Engineer: Which surface does the binder cover on this target, the phosphatase-like domain of a beta-lactamase hydrolase-like protein from Robiginitomaculum sp.? The binder is a 76-residue minibinder.

Target: MLVPPPDPLRLIIVTPDFSVSQQIFPAQMDEIKQLGYQRILAVRPDDEEDADEQPPRFILEQTAIKAGLRFSHIPIESGAAFPESAVRSAAHLFGAHPEKTLAFCLSGIRSLRLWALGTALAGTLAPEQIVQQAKLAGFELTQFTPHFERLAKGTEPFYVADDYANLI

Starting binder: SKPKIAVVIERIADGFKIELEKSKAEGGKPPRINLKITDSKGNKIEFPDLSLKEVEEELSKKFSKEEVELVMSHLR

This is the structural model for those sequences.
Amino acid sequence: MLVPPPDPLRLIIVTPDFSVSQQIFPAQMDEIKQLGYQRILAVRPDDEEDADEQPPRFILEQTAIKAGLRFSHIPIESGAAFPESAVRSAAHLFGAHPEKTLAFCLSGIRSLRLWALGTALAGTLAPEQIVQQAKLAGFELTQFTPHFERLAKGTEPFYVADDYANLI
Amino acid sequence: SKPKIAVVIERIADGFKIELEKSKAEGGKPPRINLKITDSKGNKIEFPDLSLKEVEEELSKKFSKEEVELVMSHLR
């Protein structure tokens, strides 16, 4: 039995330039562009073994590009530590003057966490501001403030999977 | 006759949850928006079938200019 695609695109606003969502679909790309987004960030690994339907990433990328959106992929495995390379890649996207970005994974949680870590490393927002913006999006990150502080200072980041599993 | 909801947008401001349901844009016609505001106790106020301008006006009654512009920038 095929799960029907969600009719509405469901966005959770984090900052003026960043929102997260659950899995998105090729038919939604024109709507995303019309809302003023410039980039899709896929945080979901290819061929995840979740129960829901996952569109092939190359189709999402193709339809995003045809709609006029840039497309980036920084895969984060469910339940795993965030790789240092992924956080550095996110820092490049969330540095000064970021493009308006919609990031997605299965539920949006990994996308929010990656944004927080990347933004902390890039220094674009102070750790307190990161926690506040996440809170206004409905995500409590206060307990992870020391991680954001270490990233902002350039000390070795701490990437233990269990540290990030409870961000909701 | 009832327009399909294409986008749902969520935000928390001042302890209120803001939810907006935006219809598909049709050529030449502005989108229509259902606005729902939920307070910290779970009480809900709904404003059906608003224009973008009417959404901005309703939000401005409760929220700062900064919060209103944030929401509107993701809706336009």
């Amino acid at each position: 039995m095929l799960v029907p695609p969600p009719d509405p695109l469901r966005l959770i606003i984090v900052t003026p330039d960043f929102s997260v969502s659950q899995q998105i679909f090729p038919a939604q790309m024109d709507e995303i562009k019309q809302l003023g987004y410039q980039r899709i960030l896929a945080v979901r690994p290819d061929d995840e073994e979740d129960a829901d339907e996952q569109p092939p990433r190359f189709i999402l990328e193709q339809t995003a590009i045809k709609a006029g959106l840039r497309f980036s992929h920084i895969p984060i495995e469910s339940g795993a530590a965030f790789p240092e390379s992924a956080v550095r890649s996110a820092a490049h996207l969330f540095g000064a003057h970021p493009e308006k970005t919609l990031a997605f994974c299965l539920s949006g949680i990994r996308s929010l966490r990656l944004w927080a870590l990347g933004t902390a490393l890039a220094g674009t927002l102070a750790p307190e501001q990161i926690v506040q913006q996440a809170k206004l999006a409905g995500f409590e990150l206060t307990q992870f403030t020391p991680h954001f502080e270490r990233l902002a200072k350039g000390t070795e980041p701490f990437y233990v999977a269990d540290d990030y599993a409870n961000l909701i | 006759s009832k327009p399909k909801i294409a986008v749902v947008i969520e935000r928390i401001a001042d302890g209120f949850k803001i939810e907006l349901e935006k219809s598909k844009a049709e050529g030449g016609k502005p989108p229509r928006i259902n606005l729902k505001i939920t307070d910290s106790k779970g009480n809900k106020i709904e404003f059906p079938d608003l224009s973008l301008k009417e959404v901005e006006e309703e939000l401005s009654k409760k929220f700062s200019k900064e919060e209103v512009e944030l929401v509107m920038s993701h809706l336009r």

Analyst: It covers an exposed strand, target L9 to T15, the loops at either end, and nearby helices bearing E31, L35 and L136. The binder's first strand pairs with that strand through backbone hydrogen bonds, while its second helix lies near target I13, P16 and K100. Every structure and binding outcome here is computed, not measured.

Engineer: Take E10L/K24N/R76K. Binder E10 pairs with the target strand and forms a salt bridge with target R10; K24 and R76 only graze target E31 and Q34. Is this variant worse than the start?

Analyst: Yes, predicted binding is far worse, so the start remains the current lead. No reliable complex emerges. Leucine cannot offer R10 a polar partner, a plausible cause, though the changes are not separated.

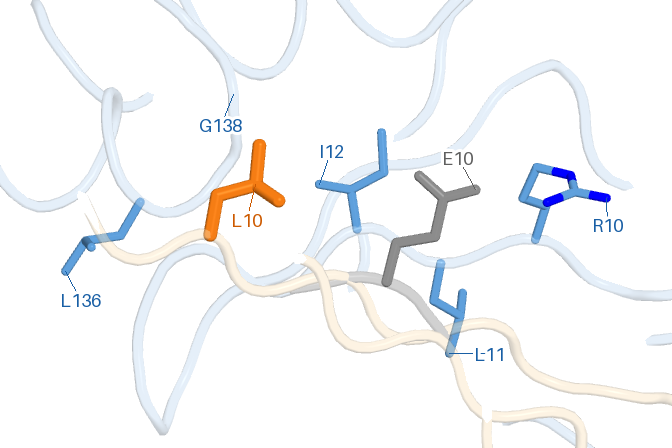
E10L, laid onto the earlier design's pose near target R10, L11 and I12, with the old side chain gray, the new one orange and target residues blue. In every panel, a dashed line is a polar contact in that particular model; some don't hold up in repeat predictions, and the text doesn't count them.

Engineer: Binder H74, in the second helix, touches target I13 and K100 and hydrogen-bonds to T15, S19 and Y37. What's the verdict on H74P?

Analyst: Favourable: predicted binding improves greatly, and this becomes the current lead. Proline gives up those contacts and rests against target L35. Binder E19 and K22 gain salt bridges to target R10 and E31, and A25's backbone bonds to E31. Proline may reshape the helix end and let the binder settle differently.

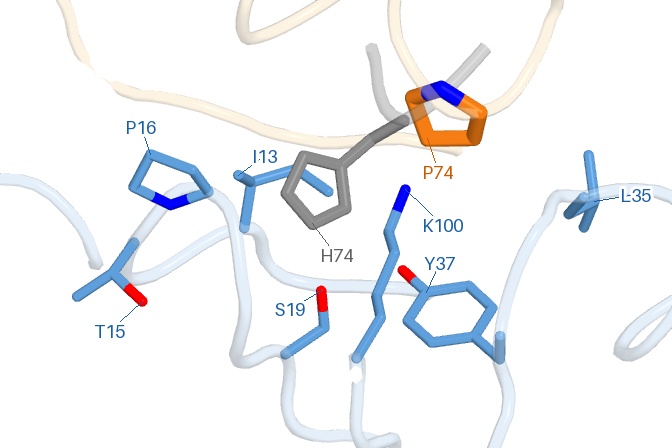
H74P with target I13, T15, S19, L35 and Y37.

Engineer: Binder A6 pairs with target L9, E19 bridges to R10, and P74 touches L35. Does A6T/E19G/P74K increase binding, decrease it or leave it unchanged?

Analyst: It decreases it sharply in the prediction, leaving no trustworthy pose. Glycine removes a salt-bridge partner and lysine puts charge by a hydrophobic contact; either could contribute.

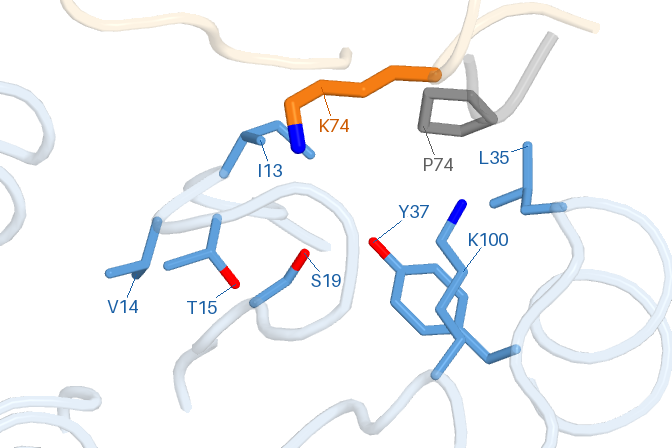
P74K, laid onto the earlier design's pose near target I13, L35 and K100.

Engineer: In E10Q/S40K/E67T, only binder E10 has steady contacts, its strand pairing and bridge to target R10. Does this tend to improve or spoil binding?

Analyst: It is predicted to improve it, and all three changes enter the current lead. Q10 keeps the pairing, hydrogen-bonds to R10 and lies against target I12, while binder R11 gains a bond to Q133. K40 and T67 make no steady contact. A neutral amide may suffice with E19 also serving R10, but its share is not isolated.

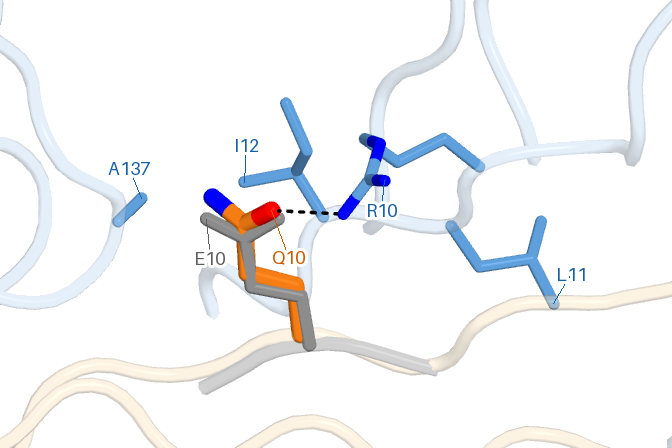
E10Q with target R10, L11 and I12.

Engineer: Binder E19, on the second strand, has that salt bridge to target R10. How does E19Q rate for affinity: positive, negative or null?

Analyst: Negative, by the prediction, so E19 stays. Glutamine holds no steady target contact. Its shape is similar, which suggests the charge is what matters here.

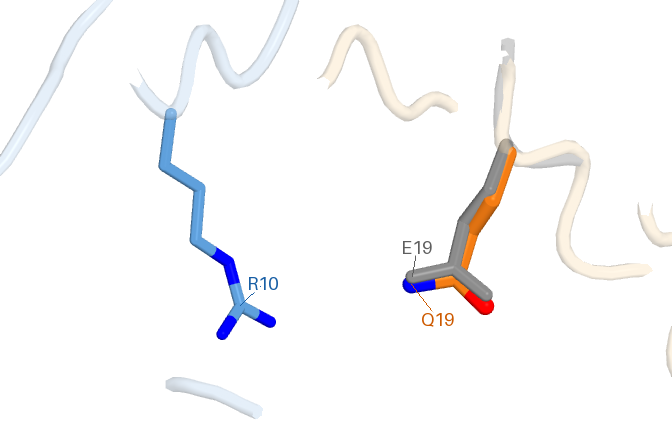
E19Q with target R10.

Engineer: Binder A6 meets target L9 through its backbone. Would A6G bind less well than the current lead?

Analyst: No, it is expected to bind about as well, and the lead keeps alanine. Glycine makes the same backbone bond, so the methyl group seems to add little.

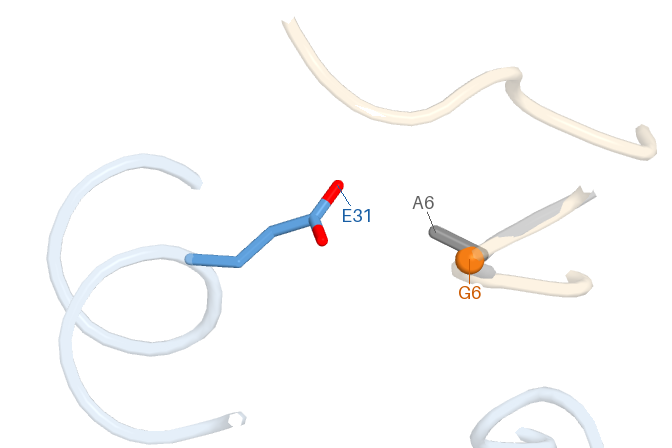
A6G with target E31.

Engineer: Binder L70, in the second helix, sits against target I13 and P16. Is L70A worse than the current lead?

Analyst: Yes, modelled binding is worse. Alanine only brushes I13, and is probably too short to cover this hydrophobic patch.

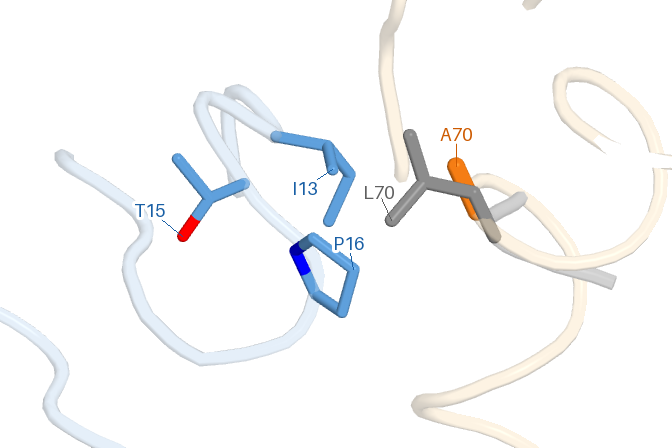
L70A with target I13, T15 and P16.

Engineer: Binder P3 has no steady contact, and S73 just skims target K100. What's the verdict on P3F/S73E?

Analyst: Favourable: predicted binding improves, and both changes join the current lead. E73 forms a salt bridge with K100, and binder A25 now touches Q34. F3 has no steady contact, so the new charge pair is the likelier cause, though it is not tested alone.

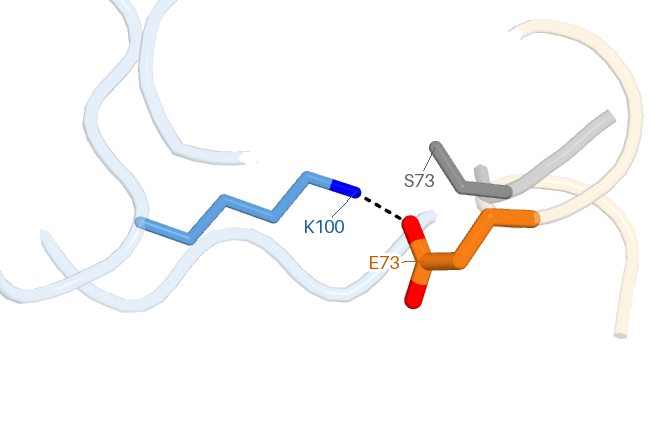
S73E with target K100.

Engineer: Binder I12 bonds to target L136 by backbone and leans on it, A25 meets E31 and Q34, and P74 meets L35. How would you classify I12K/A25R/P74L?

Analyst: Predicted binding is greatly decreased, with no dependable placement of the binder. Long charged side chains replace nonpolar ones and proline's constraint is gone, but the blame cannot be divided.

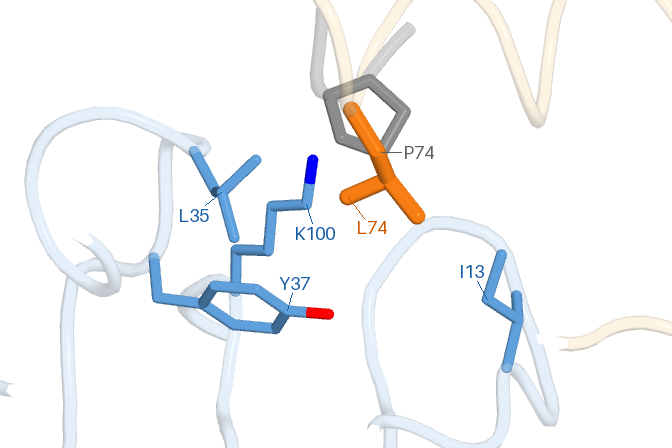
P74L with target I13, L35, Y37 and K100.

Engineer: Binder V8 pairs with target L9 and L11 and touches R10, I12 holds L136, and E73 bridges to K100. Does V8E/I12V/E73D help or harm binding?

Analyst: It harms it badly in the model. E8 gains a salt bridge with R10 and V12 keeps L136, but the shorter D73 loses K100. Binder Q10 also loses its bonds to R10 and I13 and its contact with target I12. The new bridge may come at the expense of existing contacts.

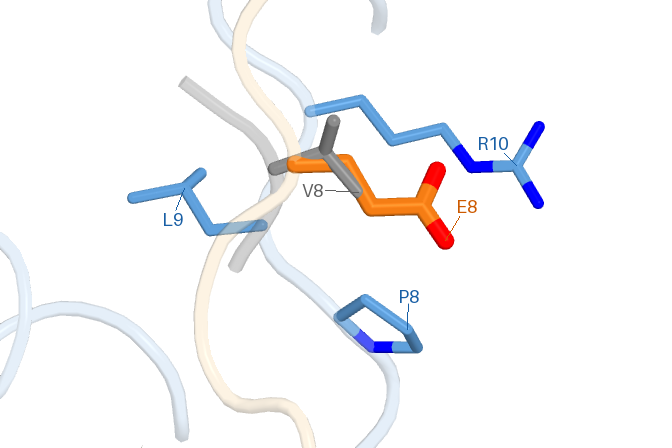
V8E with target P8, L9 and R10.

Engineer: Binder R11 bonds to the backbone of target I13 and V14 and to Q133, and touches I13 and L136. A6 pairs with L9, and E73 with K100. How does A6P/R11L/E73F rate?

Analyst: Strongly negative for predicted affinity. Binder P6 keeps the L9 bond, but L11 retains only the L136 contact, and F73 merely grazes P16 and K100. Nonpolar side chains cannot replace those hydrogen bonds or that salt bridge, which probably contributes.

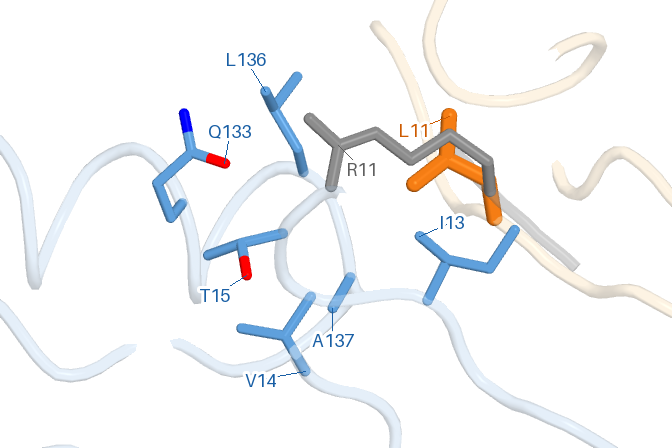
R11L with target I13, V14, Q133 and L136.

Engineer: Back to binder L70, against target I13 and P16. Would L70H bind less well?

Analyst: Yes, far less well, as predicted. Histidine makes no steady contact, and binder A25 and P74 lose Q34 and L35. A polar ring seems a poor match for this patch.

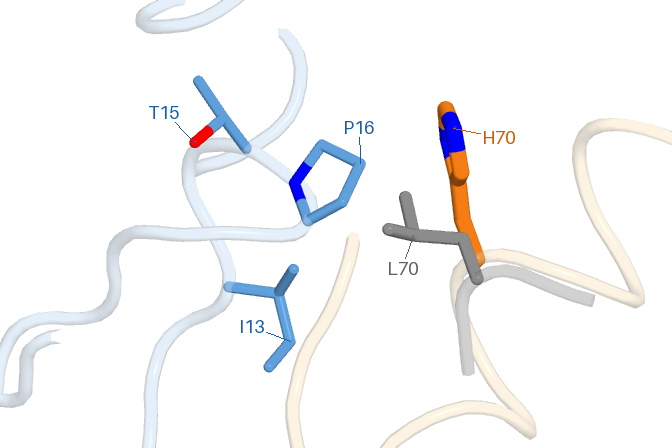
L70H with target I13, T15 and P16.

Engineer: Binder I9 touches target I13, I12 holds L136, and A25 meets E31 and Q34. Is I9V/I12V/A25K worse than the current lead?

Analyst: Yes, far worse in the prediction. Both valines keep their contacts, but K25 hardly reaches E31 or Q34, and binder K22 and P74 lose L35. Lysine may unsettle the fit against that helix, although the smaller valines could also matter.

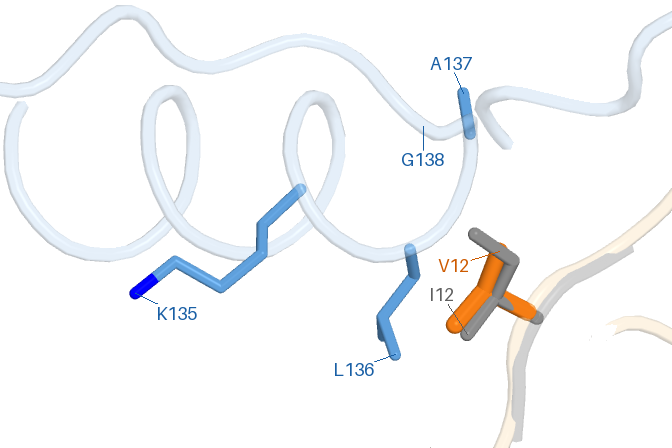
I12V with target K135, L136, A137 and G138.

Engineer: What's the verdict on L70F, again replacing the leucine against target I13 and P16?

Analyst: Unfavourable, with much weaker predicted binding. Phenylalanine keeps both contacts and adds T15, yet binder R11 loses Q133 and P74 loses L35. The ring may displace the binder. Taken with alanine and histidine, this suggests the site needs leucine's shape as well as its hydrophobicity.

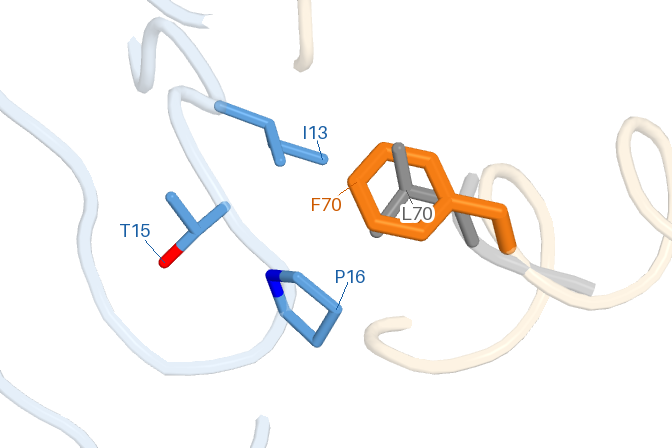
L70F with target I13, T15 and P16.

Engineer: Binder K22 forms a salt bridge with target E31 and lies along L35, which L75 lightly touches. How would you classify K22E/L75A?

Analyst: Computed binding is heavily decreased, and no credible complex forms. Glutamate would probably repel E31, though trimming L75 may contribute too.

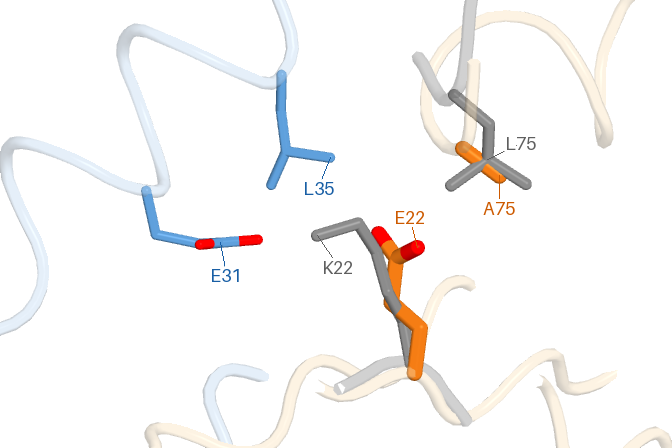
K22E/L75A with target E31 and L35.

Engineer: Does K22I, replacing that same partner of target E31 and L35, tend to improve or spoil binding?

Analyst: It is predicted to spoil it. Isoleucine holds neither contact, and binder A25 loses Q34. Lysine apparently supplies both a charged tip for E31 and a long nonpolar stem for L35.

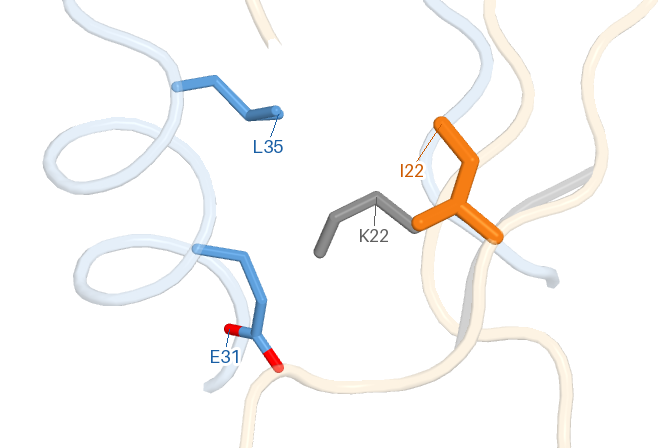
K22I with target E31 and L35.

Engineer: Binder I5 touches target P8, V8 pairs with the strand beside R10, and I12 holds L136. How does I5V/V8Y/I12K rate?

Analyst: Strongly negative, according to the model. V5 and Y8 keep their contacts, while K12 keeps its backbone bond but shifts its side chain to G138. Binder Q10 and E19 both lose R10, and K22 loses L35. Tyrosine may crowd R10, though that is not isolated.

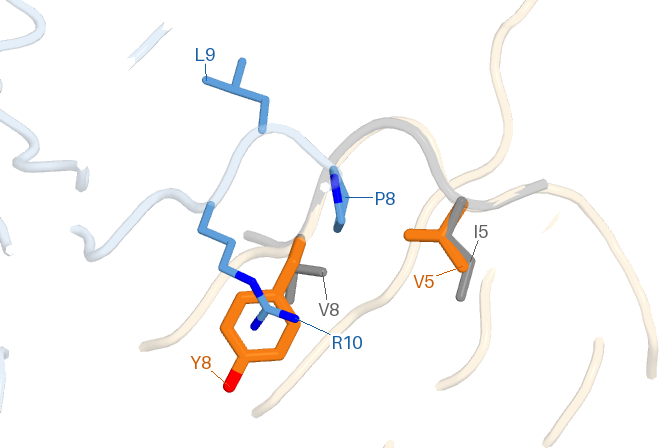
V8Y/I5V with target P8, L9 and R10.

Engineer: Binder K4 touches target P5, and A6 pairs with L9. Would K4Y/A6P bind less well?

Analyst: Yes, it is expected to bind far less well, and its pose is uncertain. Proline can disturb a strand, but it kept the L9 bond in A6P/R11L/E73F, so the contacts leave this unexplained.

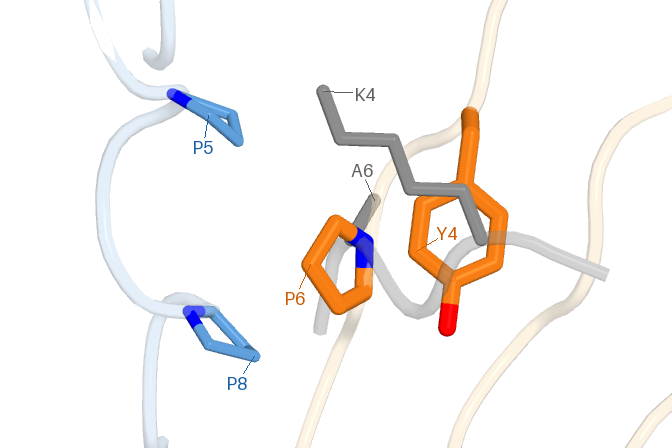
A6P/K4Y, laid onto the earlier design's pose near target P5 and P8.

Engineer: Which design is best overall?

Analyst: The one carrying P3F/E10Q/S40K/E67T/S73E/H74P. It is predicted to bind far better than the start, with a confidently modelled interface.

Final binder: SKFKIAVVIQRIADGFKIELEKSKAEGGKPPRINLKITDKKGNKIEFPDLSLKEVEEELSKKFSKETVELVMEPLR

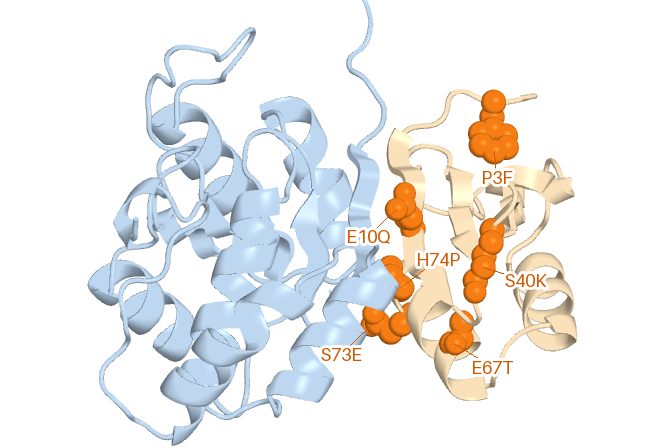
The whole final complex, with the target pale blue, the binder pale orange and side chains that differ from the start as orange spheres.

Engineer: What does this target want from a binder?

Analyst: The predictions favor a strand, binder positions 6 to 12, paired with target L9 to I13. The leading design has nonpolar V7, V8, I9 and I12 there, Q10 bonding to target R10, and R11 reaching the target backbone and Q133. Position 6 tolerates alanine or glycine.

Around that strand they favor complementary charges: binder E19 for target R10, K22 for E31, and probably E73 for K100. Leucine at 70 suits the I13 and P16 patch, and proline at 74, against L35, brings the largest predicted gain.

They disfavor removing the charge at 19 or 22, and putting a tiny or aromatic side chain at 70. Variants with long basic residues at 12 or 25 also fare poorly, though only in combination with other changes. An extra local contact is no reason to keep a change that loosens the hold on target R10 or L35.